# Tuning a nanobody against EutQ

The target is EutQ, an ethanolamine utilization protein from Alphaproteobacteria, or possibly one domain of it. Its site is a patch of strands and adjoining loops, with acidic residues around the rim. Every structure and outcome here is computed, not measured.

Target sequence: MSGMKFFCKGEGTWQAWRGLKGTRIRRLVGTRESETIGAGVLTMEKQTIVSSNDFDEVIVVLDGQYRSRSEGVEYEANPGDVFWVPAGTEFELETETTATIFYARYPMDPKIGGEDEA

Starting nanobody: QVQLVESGGGLVQPGGSLRLSCAASGFEIIQYRMYWVRQAPGKGPEWLSHMAAGGGYTKYTDSVKGRFTISRDNAKNTLYLQMNSLKPDDTAVYYCVAYGVLRTPEYYWGQGTQVTVSS

The predicted pose of the binder on its target:
């Protein structure tokens, strides 16, 4: 494993997340960096995503506000709030503005996490 | 209103390939759990494959794993089933099914498309 790696805000490559307009992802920690976890940031502009993944995920709100829904429960989330999302959980994140999350996932296996994660 | 229209069925010889399409309207397929289901004569429905809401993973039943591939094109709002190495036992009506999970927790079915695998 190499050493600590720094990802400067405002640098790097943003991609459309799974073809959804107004949703961009910047992958930070992938298989080149880690044998275990993956991590990145995702920005949404007046958008809703509904998702379920075959990996465990921790999501931190970095900026803006989200309304979230899972298993019949709704949440309002502000910067600093955290979601724990176990594998297989169906969840929704919605924002009426521009909002950004940080995520960490386990495992970071290119065979897990669908076409946008490879 | 929610509509699912399957196409691409037909007659094919054993060992052949066929690609089914399911054009969706009234909702965005990326937001839904999307299934392919088949029903052979005299049998109950068999839930073959699905794509998770958000597209994060896919699942297959053992009978088609390795031969069938579920995929989507979000720009065309269309779900696909690529069927390879077809066998006579794959003969059935194939249905596209959508489940709205958190937003509309109901199952929506297409009309089905016939696939016949025969020499």
């Amino acid at each position: 494993m190499s050493g600590m790696k720094f990802f400067c805000k405002g640098e790097g490559t943003w991609q459309a997340w799974r073809g959804l307009k107004g949703t961009r992802i910047r992958r930070l920690v992938g298989t080149r960096e880690s044998e275990t976890i993956g991590a990145g940031v995702l920005t949404m502009e007046k958008q809703t995503i509904v998702s379920s993944n075959d990996f465990d995920e921790v999501i931190v709100v970095l900026d803006g506000q989200y309304r979230s829904r899972s298993e019949g429960v709704e949440y309002e989330a502000n910067p600093g709030d955290v979601f724990w999302v176990p594998a297989g959980t169906e969840f929704e994140l919605e924002t009426e503005t521009t909002a950004t999350i940080f995520y960490a996932r386990y495992p970071m296996d290119p065979k897990i996490g669908g076409e946008d994660e490879a | 209103q929610v509509q699912l229209v399957e196409s691409g069925g037909g007659l094919v010889q054993p060992g052949g390939s066929l690609r089914l399409s399911c054009a969706a309207s009234g909702f965005e397929i990326i937001q839904y759990r999307m299934y392919w289901v088949r029903q052979a004569p005299g049998k109950g429905p068999e839930w073959l494959s699905h794509m998770a809401a958000g597209g994060g993973y896919t699942k297959y039943t053992d009978s088609v794993k390795g031969r069938f591939t579920i995929s989507r094109d979000n720009a065309k709002n269309t779900l696909y089933l690529q069927m390879n190495s077809l066998k006579p036992d794959d003969t059935a009506v194939y249905y596209c099914v959508a489940y709205g999970v958190l937003r509309t927790p109901e199952y929506y079915w297409g009309q089905g498309t016939q696939v016949t695998v025969s020499s």

Numbering is sequential along each chain, not by an antibody scheme. At the start, CDR1 rests on target L20 and V50, CDR2 pairs backbones with target V50 and S52, and CDR3 covers target R69 and E90 through E92. All swaps are in the binder.

## Round 1

If I30Q, Q31L, Y57L and L102I are introduced, the predicted verdict for binding is impairment. Binder Q31 hydrogen-bonds to the backbone of target T48 and V50, which a leucine side chain cannot do, and Y57L shrinks the ring lying on target S52, N53 and D54. The variant has no reliable placement, so we cannot single out a cause.

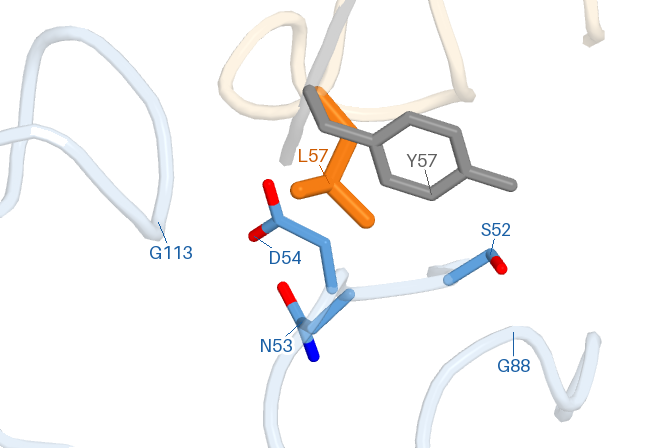
Y57L, overlaid on the earlier pose, near target S52, N53 and D54, with the old side chain gray, the new one orange and the target blue. Each close-up shows one of several predicted models, with close polar atoms joined by dashes; the text goes by what most predictions agree on, which may be fewer bonds.

## Round 2

With E28N and L102R, predicted binding weakens, and no convincing complex forms. Binder E28 only grazes target L20, but L102 lies against target R69, F91 and E92. An arginine beside R69 could be unwelcome.

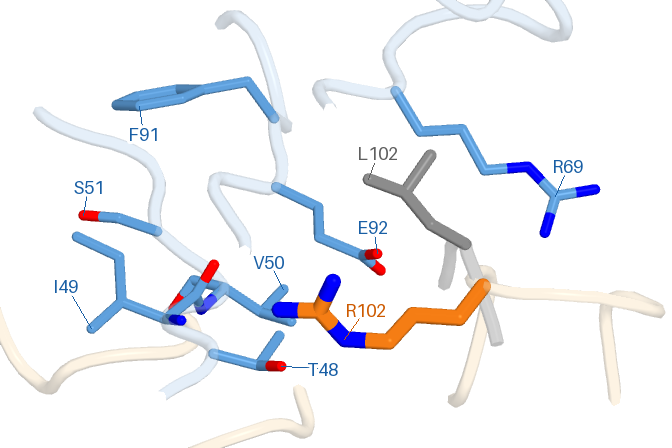
L102R, overlaid on the earlier pose, near target R69, F91 and E92.

## Round 3

Binding, given A53P and Y57N, is expected to drop. Binder A53 shares a backbone hydrogen bond with target S52, which Y57 also touches. Proline stiffens the loop and asparagine removes a ring, but the pose is too uncertain to show what follows.

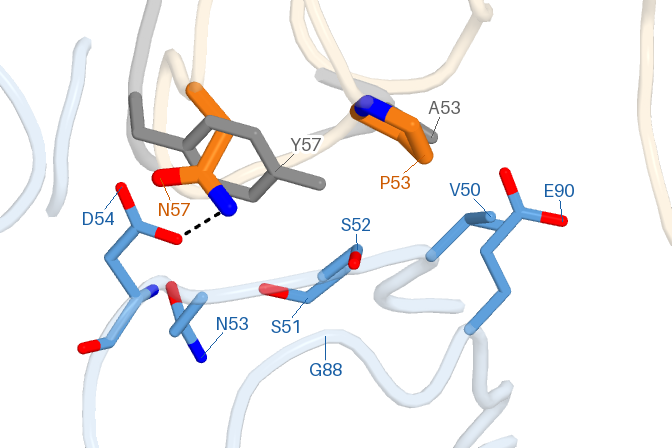
A53P and Y57N near target V50, S52 and D54.

## Round 4

The modelled grip of the G55K, G56R variant loosens, leaving no dependable pose. Binder G55 skims target R18 and G114, while G56 bonds backbone to backbone with G114. Two positive side chains near R18 may be repelled.

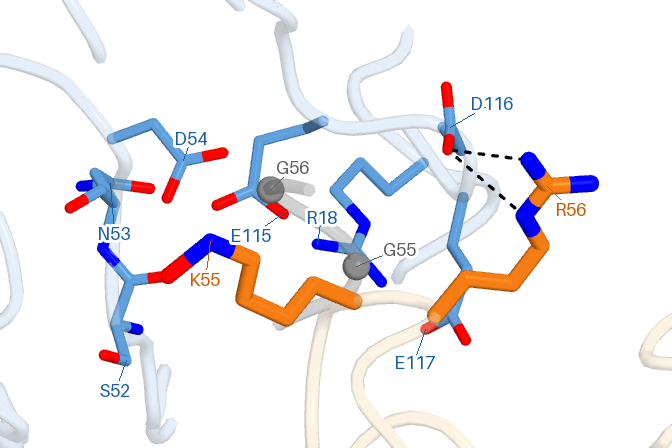
G55K and G56R near target R18, N53 and E115.

## Round 5

Applied to the current lead, G55W with G56F is predicted to disfavor binding. Again the binder finds no settled position. Two large rings may crowd the turn beside target G114, or the turn may need a glycine's flexibility.

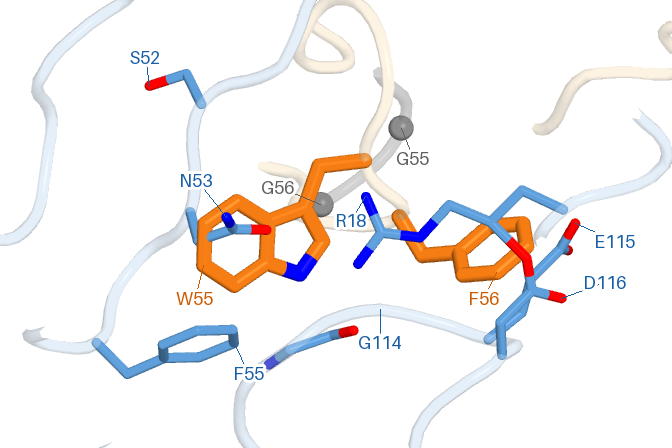
G55W and G56F, overlaid on the earlier pose, near target R18, F55 and G114.

## Round 6

Q31W with L102N weakens computed binding, with no trustworthy placement. Binder 31 gives up the amide that bonds to target T48 and V50, and 102 turns polar against target F91. Either loss could matter.

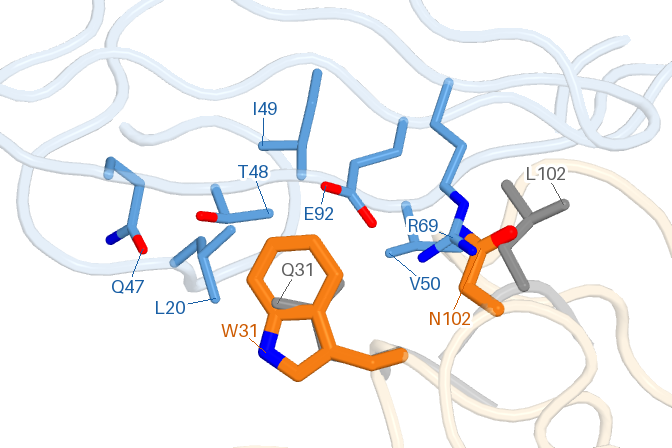
Q31W and L102N, overlaid on the earlier pose, near target T48, V50 and R69.

## Round 7

If E28P, R33A, G54S and G56V go in, the forecast is impairment. Binder R33 can no longer pair with target E90, and two glycines that bond to the target through their backbones acquire side chains. Without a credible pose, these effects cannot be separated.

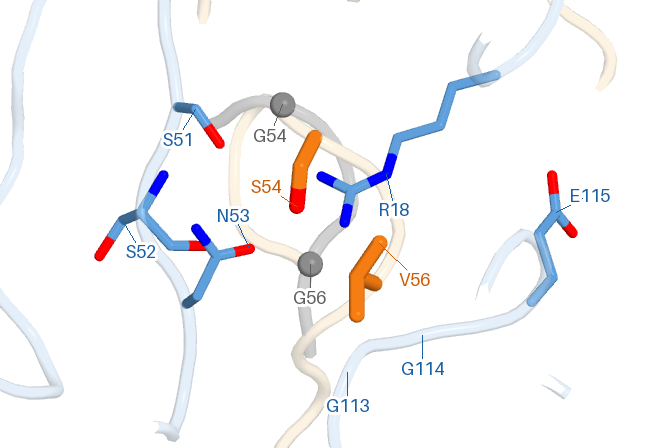
G54S and G56V, overlaid on the earlier pose, near target R18, S51 and G114.

## Round 8

With I30F, Q31E, A53S and G54Y, modelled binding weakens and the docking is unresolved. Binder G54 sits close enough to bond with target R18 and V50, so tyrosine may not fit. Glutamate at binder 31 also lacks the amide's hydrogen-bond donor.

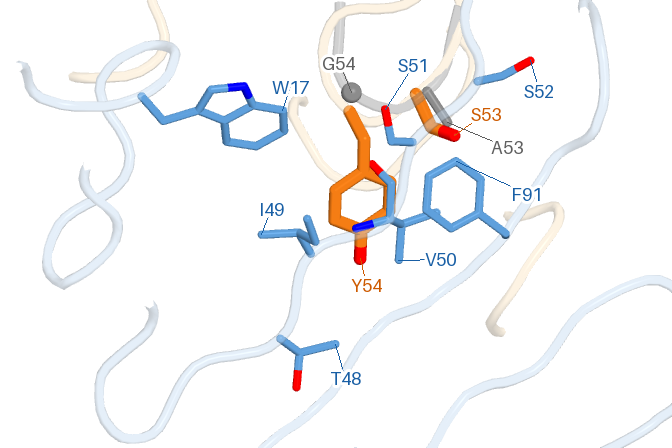
A53S and G54Y, overlaid on the earlier pose, near target V50, S51 and S52.

## Round 9

Binding, given G55S and G56E, is predicted to fall, again without a clear pose. Serine is small, so suspicion rests more on the glutamate, which replaces the glycine bonded to target G114 and brings negative charge near target E115.

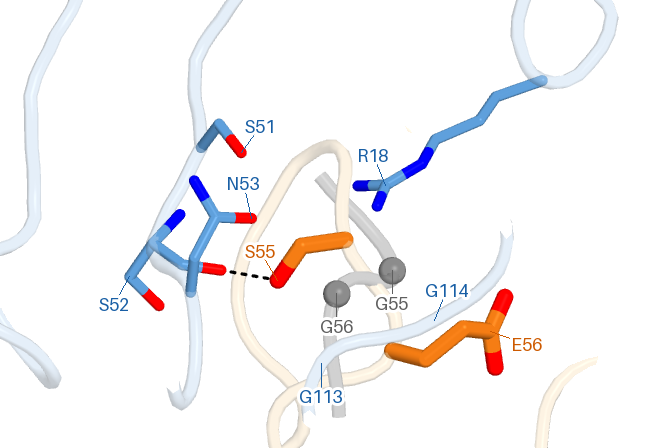
G55S and G56E near target R18, N53 and G114.

## Round 10

The expected grip of the A52Y, G56H variant loosens, and its placement is uncertain. Binder A52 just reaches target S52, and G56 adjoins target G114. Rings at both positions may push the paired backbones apart.

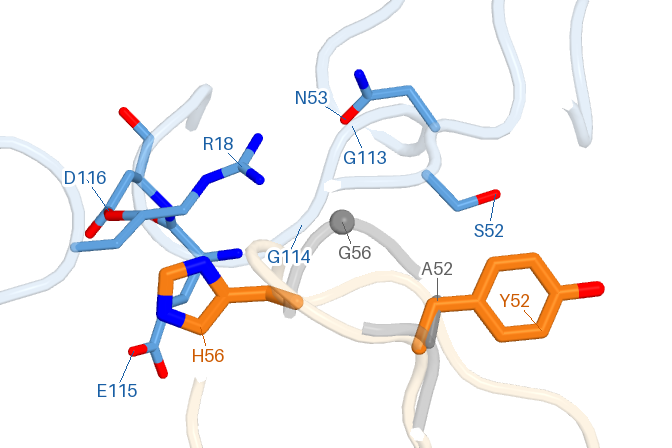
A52Y and G56H, overlaid on the earlier pose, near target S52, N53 and G114.

## Round 11

Applied to the current lead, G55Y with L102F is predicted to favor binding. Where glycine hardly touched, binder Y55 nestles against target R18, N53, F55, G113 and E115, and hydrogen-bonds to target R105 and the E115 backbone. Binder F102 keeps leucine's partners and adds target V50, S70 and E90.

Both rings plausibly fill unused space, though neither is tested alone. That appears to outweigh losing the hydrogen bonds from binder G54 to target R18 and binder G56 to target G114, and binder R72's salt bridge with target E115. Both swaps are carried forward.

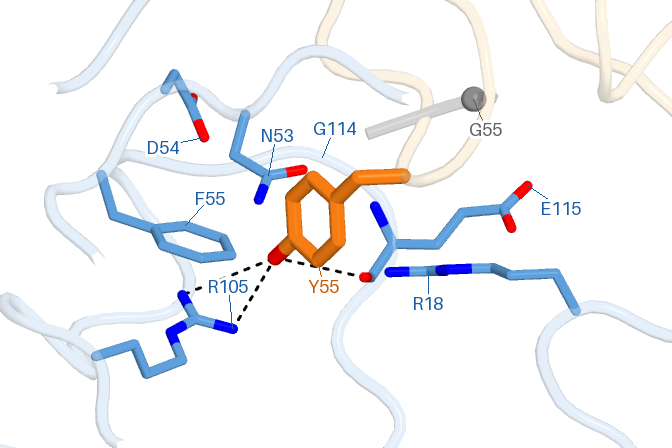
G55Y near target R18, F55, R105 and E115.

## Round 12

Together, E28P, Q31N, A53P and Y57N strengthen predicted binding, and all are kept. Binder N31 preserves the bonds to the target T48 and V50 backbone and adds packing on I49. Binder P53 lies along target V50 through S52, retaining the backbone bond to S52. Binder N57 bonds to that residue's backbone and touches target D54, while P28 makes no lasting contact. Binder R72 regains its salt bridge with target E115.

A53P and Y57N fared worse in round 3, so their effect seems to depend on the surrounding sequence.

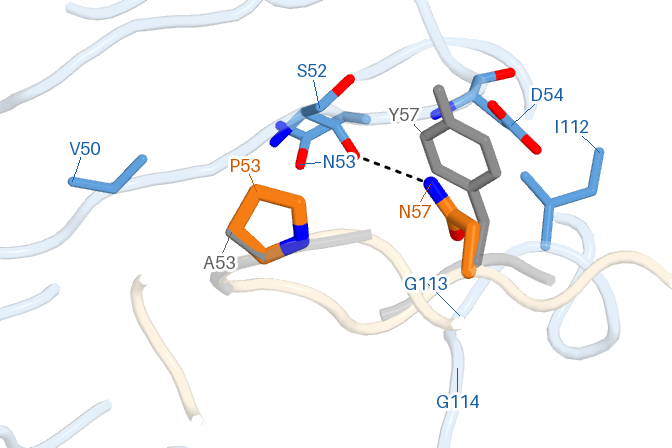
A53P and Y57N near target V50, S52 and D54.

## Round 13

If I30A, Y55D, G56D and F102L are introduced, the predicted verdict is a large impairment. Binder A30 no longer reaches target W17, D55 loses tyrosine's packing on target W17 and R18, and L102 holds only target F91 and E92. Binder D56 adds charge but no new contact, and the R72 bridge to target E115 breaks. Lost packing is a likely cause.

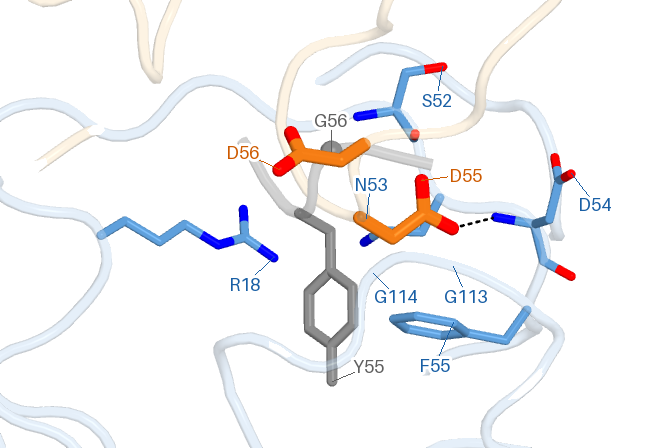
Y55D and G56D near target R18, N53 and F55.

## Round 14

With I30V and V101K, computed binding weakens. Binder V30, one carbon shorter, lets go of target W17. Binder V101 rested on target V50 and E90, whereas lysine only brushes E90 and forms no salt bridge. Binder Y55 also loses its backbone bonds to target R18 and S51. A complementary charge nearby seems a poor substitute for packing.

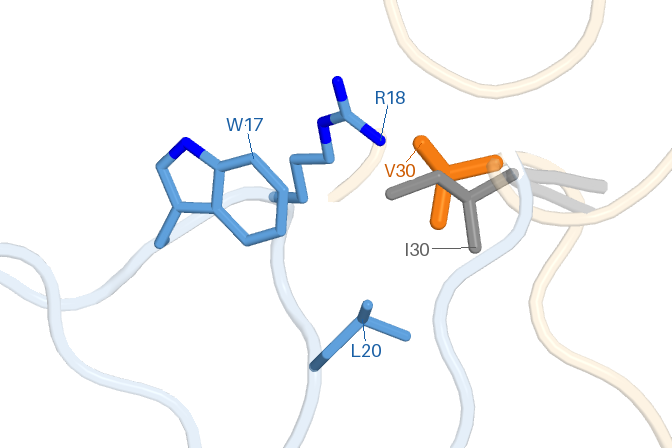
I30V near target W17, R18 and L20.

## Round 15

Binding, given P53N and K59R, is expected to drop sharply, with no reliable pose remaining. Binder P53 fitted against target V50 through S52, while K59 had only a glancing contact with target D54. Losing the proline's fit is the likelier explanation, but it is not isolated.

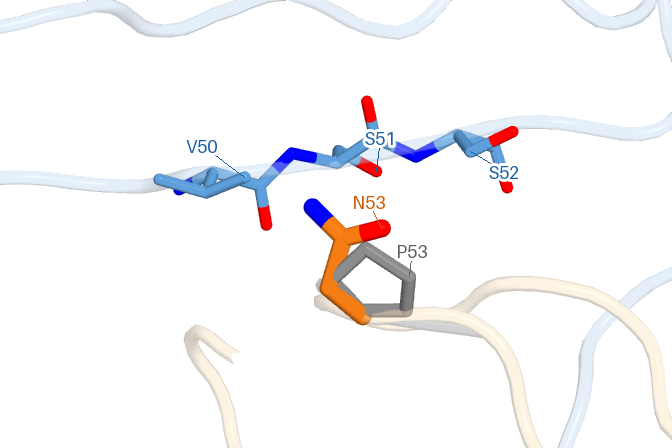
P53N, overlaid on the earlier pose, near target V50, S51 and S52.

## Round 16

The modelled grip of the I30V, R33K, N57D, R103V variant loosens greatly. Binder K33 loses arginine's links to target S52 and E90, and V103 forfeits salt bridges with target E92 and E94. Binder D57 bonds to the backbone of target D54 but puts like charges together, and binder R72 parts from target E115. Binder V30 keeps all its partners this time, which points toward electrostatics.

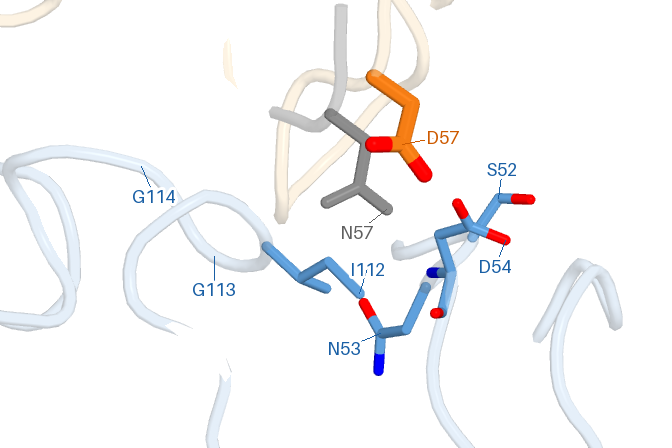
N57D near target S52, N53 and D54.

## Round 17

Applied to the current lead, A52S with E106G is predicted to favor binding. Binder S52 packs on target S52 and hydrogen-bonds to its backbone, where alanine scarcely made contact. Binder K59 gains a salt bridge with target D54, although binder R33 loses its bridge with target E90. Binder 106 has no stable contact before or after, so any contribution is probably indirect. Both swaps stay.

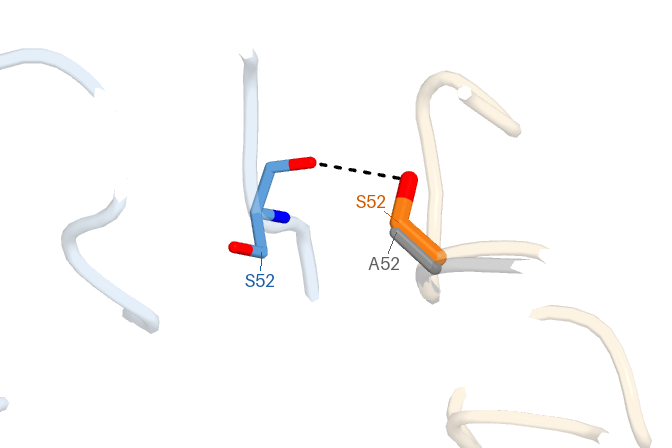
A52S beside target S52.

## What the target wants

The round 17 design is the best overall, carrying E28P, Q31N, A52S, A53P, G55Y, Y57N, L102F and E106G. Its predicted binding is far better than the start's, with moderate confidence in the interface.

Final nanobody: QVQLVESGGGLVQPGGSLRLSCAASGFPIINYRMYWVRQAPGKGPEWLSHMSPGYGNTKYTDSVKGRFTISRDNAKNTLYLQMNSLKPDDTAVYYCVAYGVFRTPGYYWGQGTQVTVSS

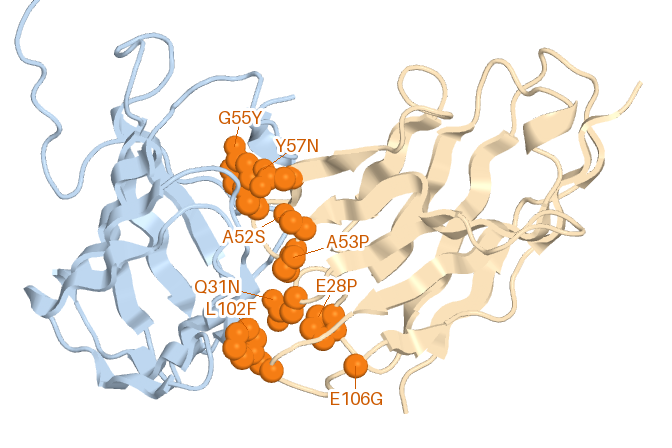
The final complex, with the target pale blue, the binder pale orange and side chains that differ from the start as orange spheres.

Since swaps always came in groups, individual preferences are inferences. The predictions favor two aromatic anchors: binder Y55 against target R18 and F55, bonding to R105 and E117, and binder F102 across target V50, R69 and E90 through E92. Binder I30 and V101 add nonpolar packing beside them.

Along target T48 through D54, the predictions favor compact residues that hydrogen-bond to the backbone: binder N31, S52, P53, G54 and N57. Binder R33 also bonds to target S52. The acidic rim suits positive partners, with binder K59 at target D54, R72 at E115, and R103 at E92 and E94.

The predictions argue against replacing binder G54 or G56, since every variant that does so fares worse. They also discourage shrinking the aromatic anchors, stripping away the rim's salt bridges, and placing an acid next to target D54.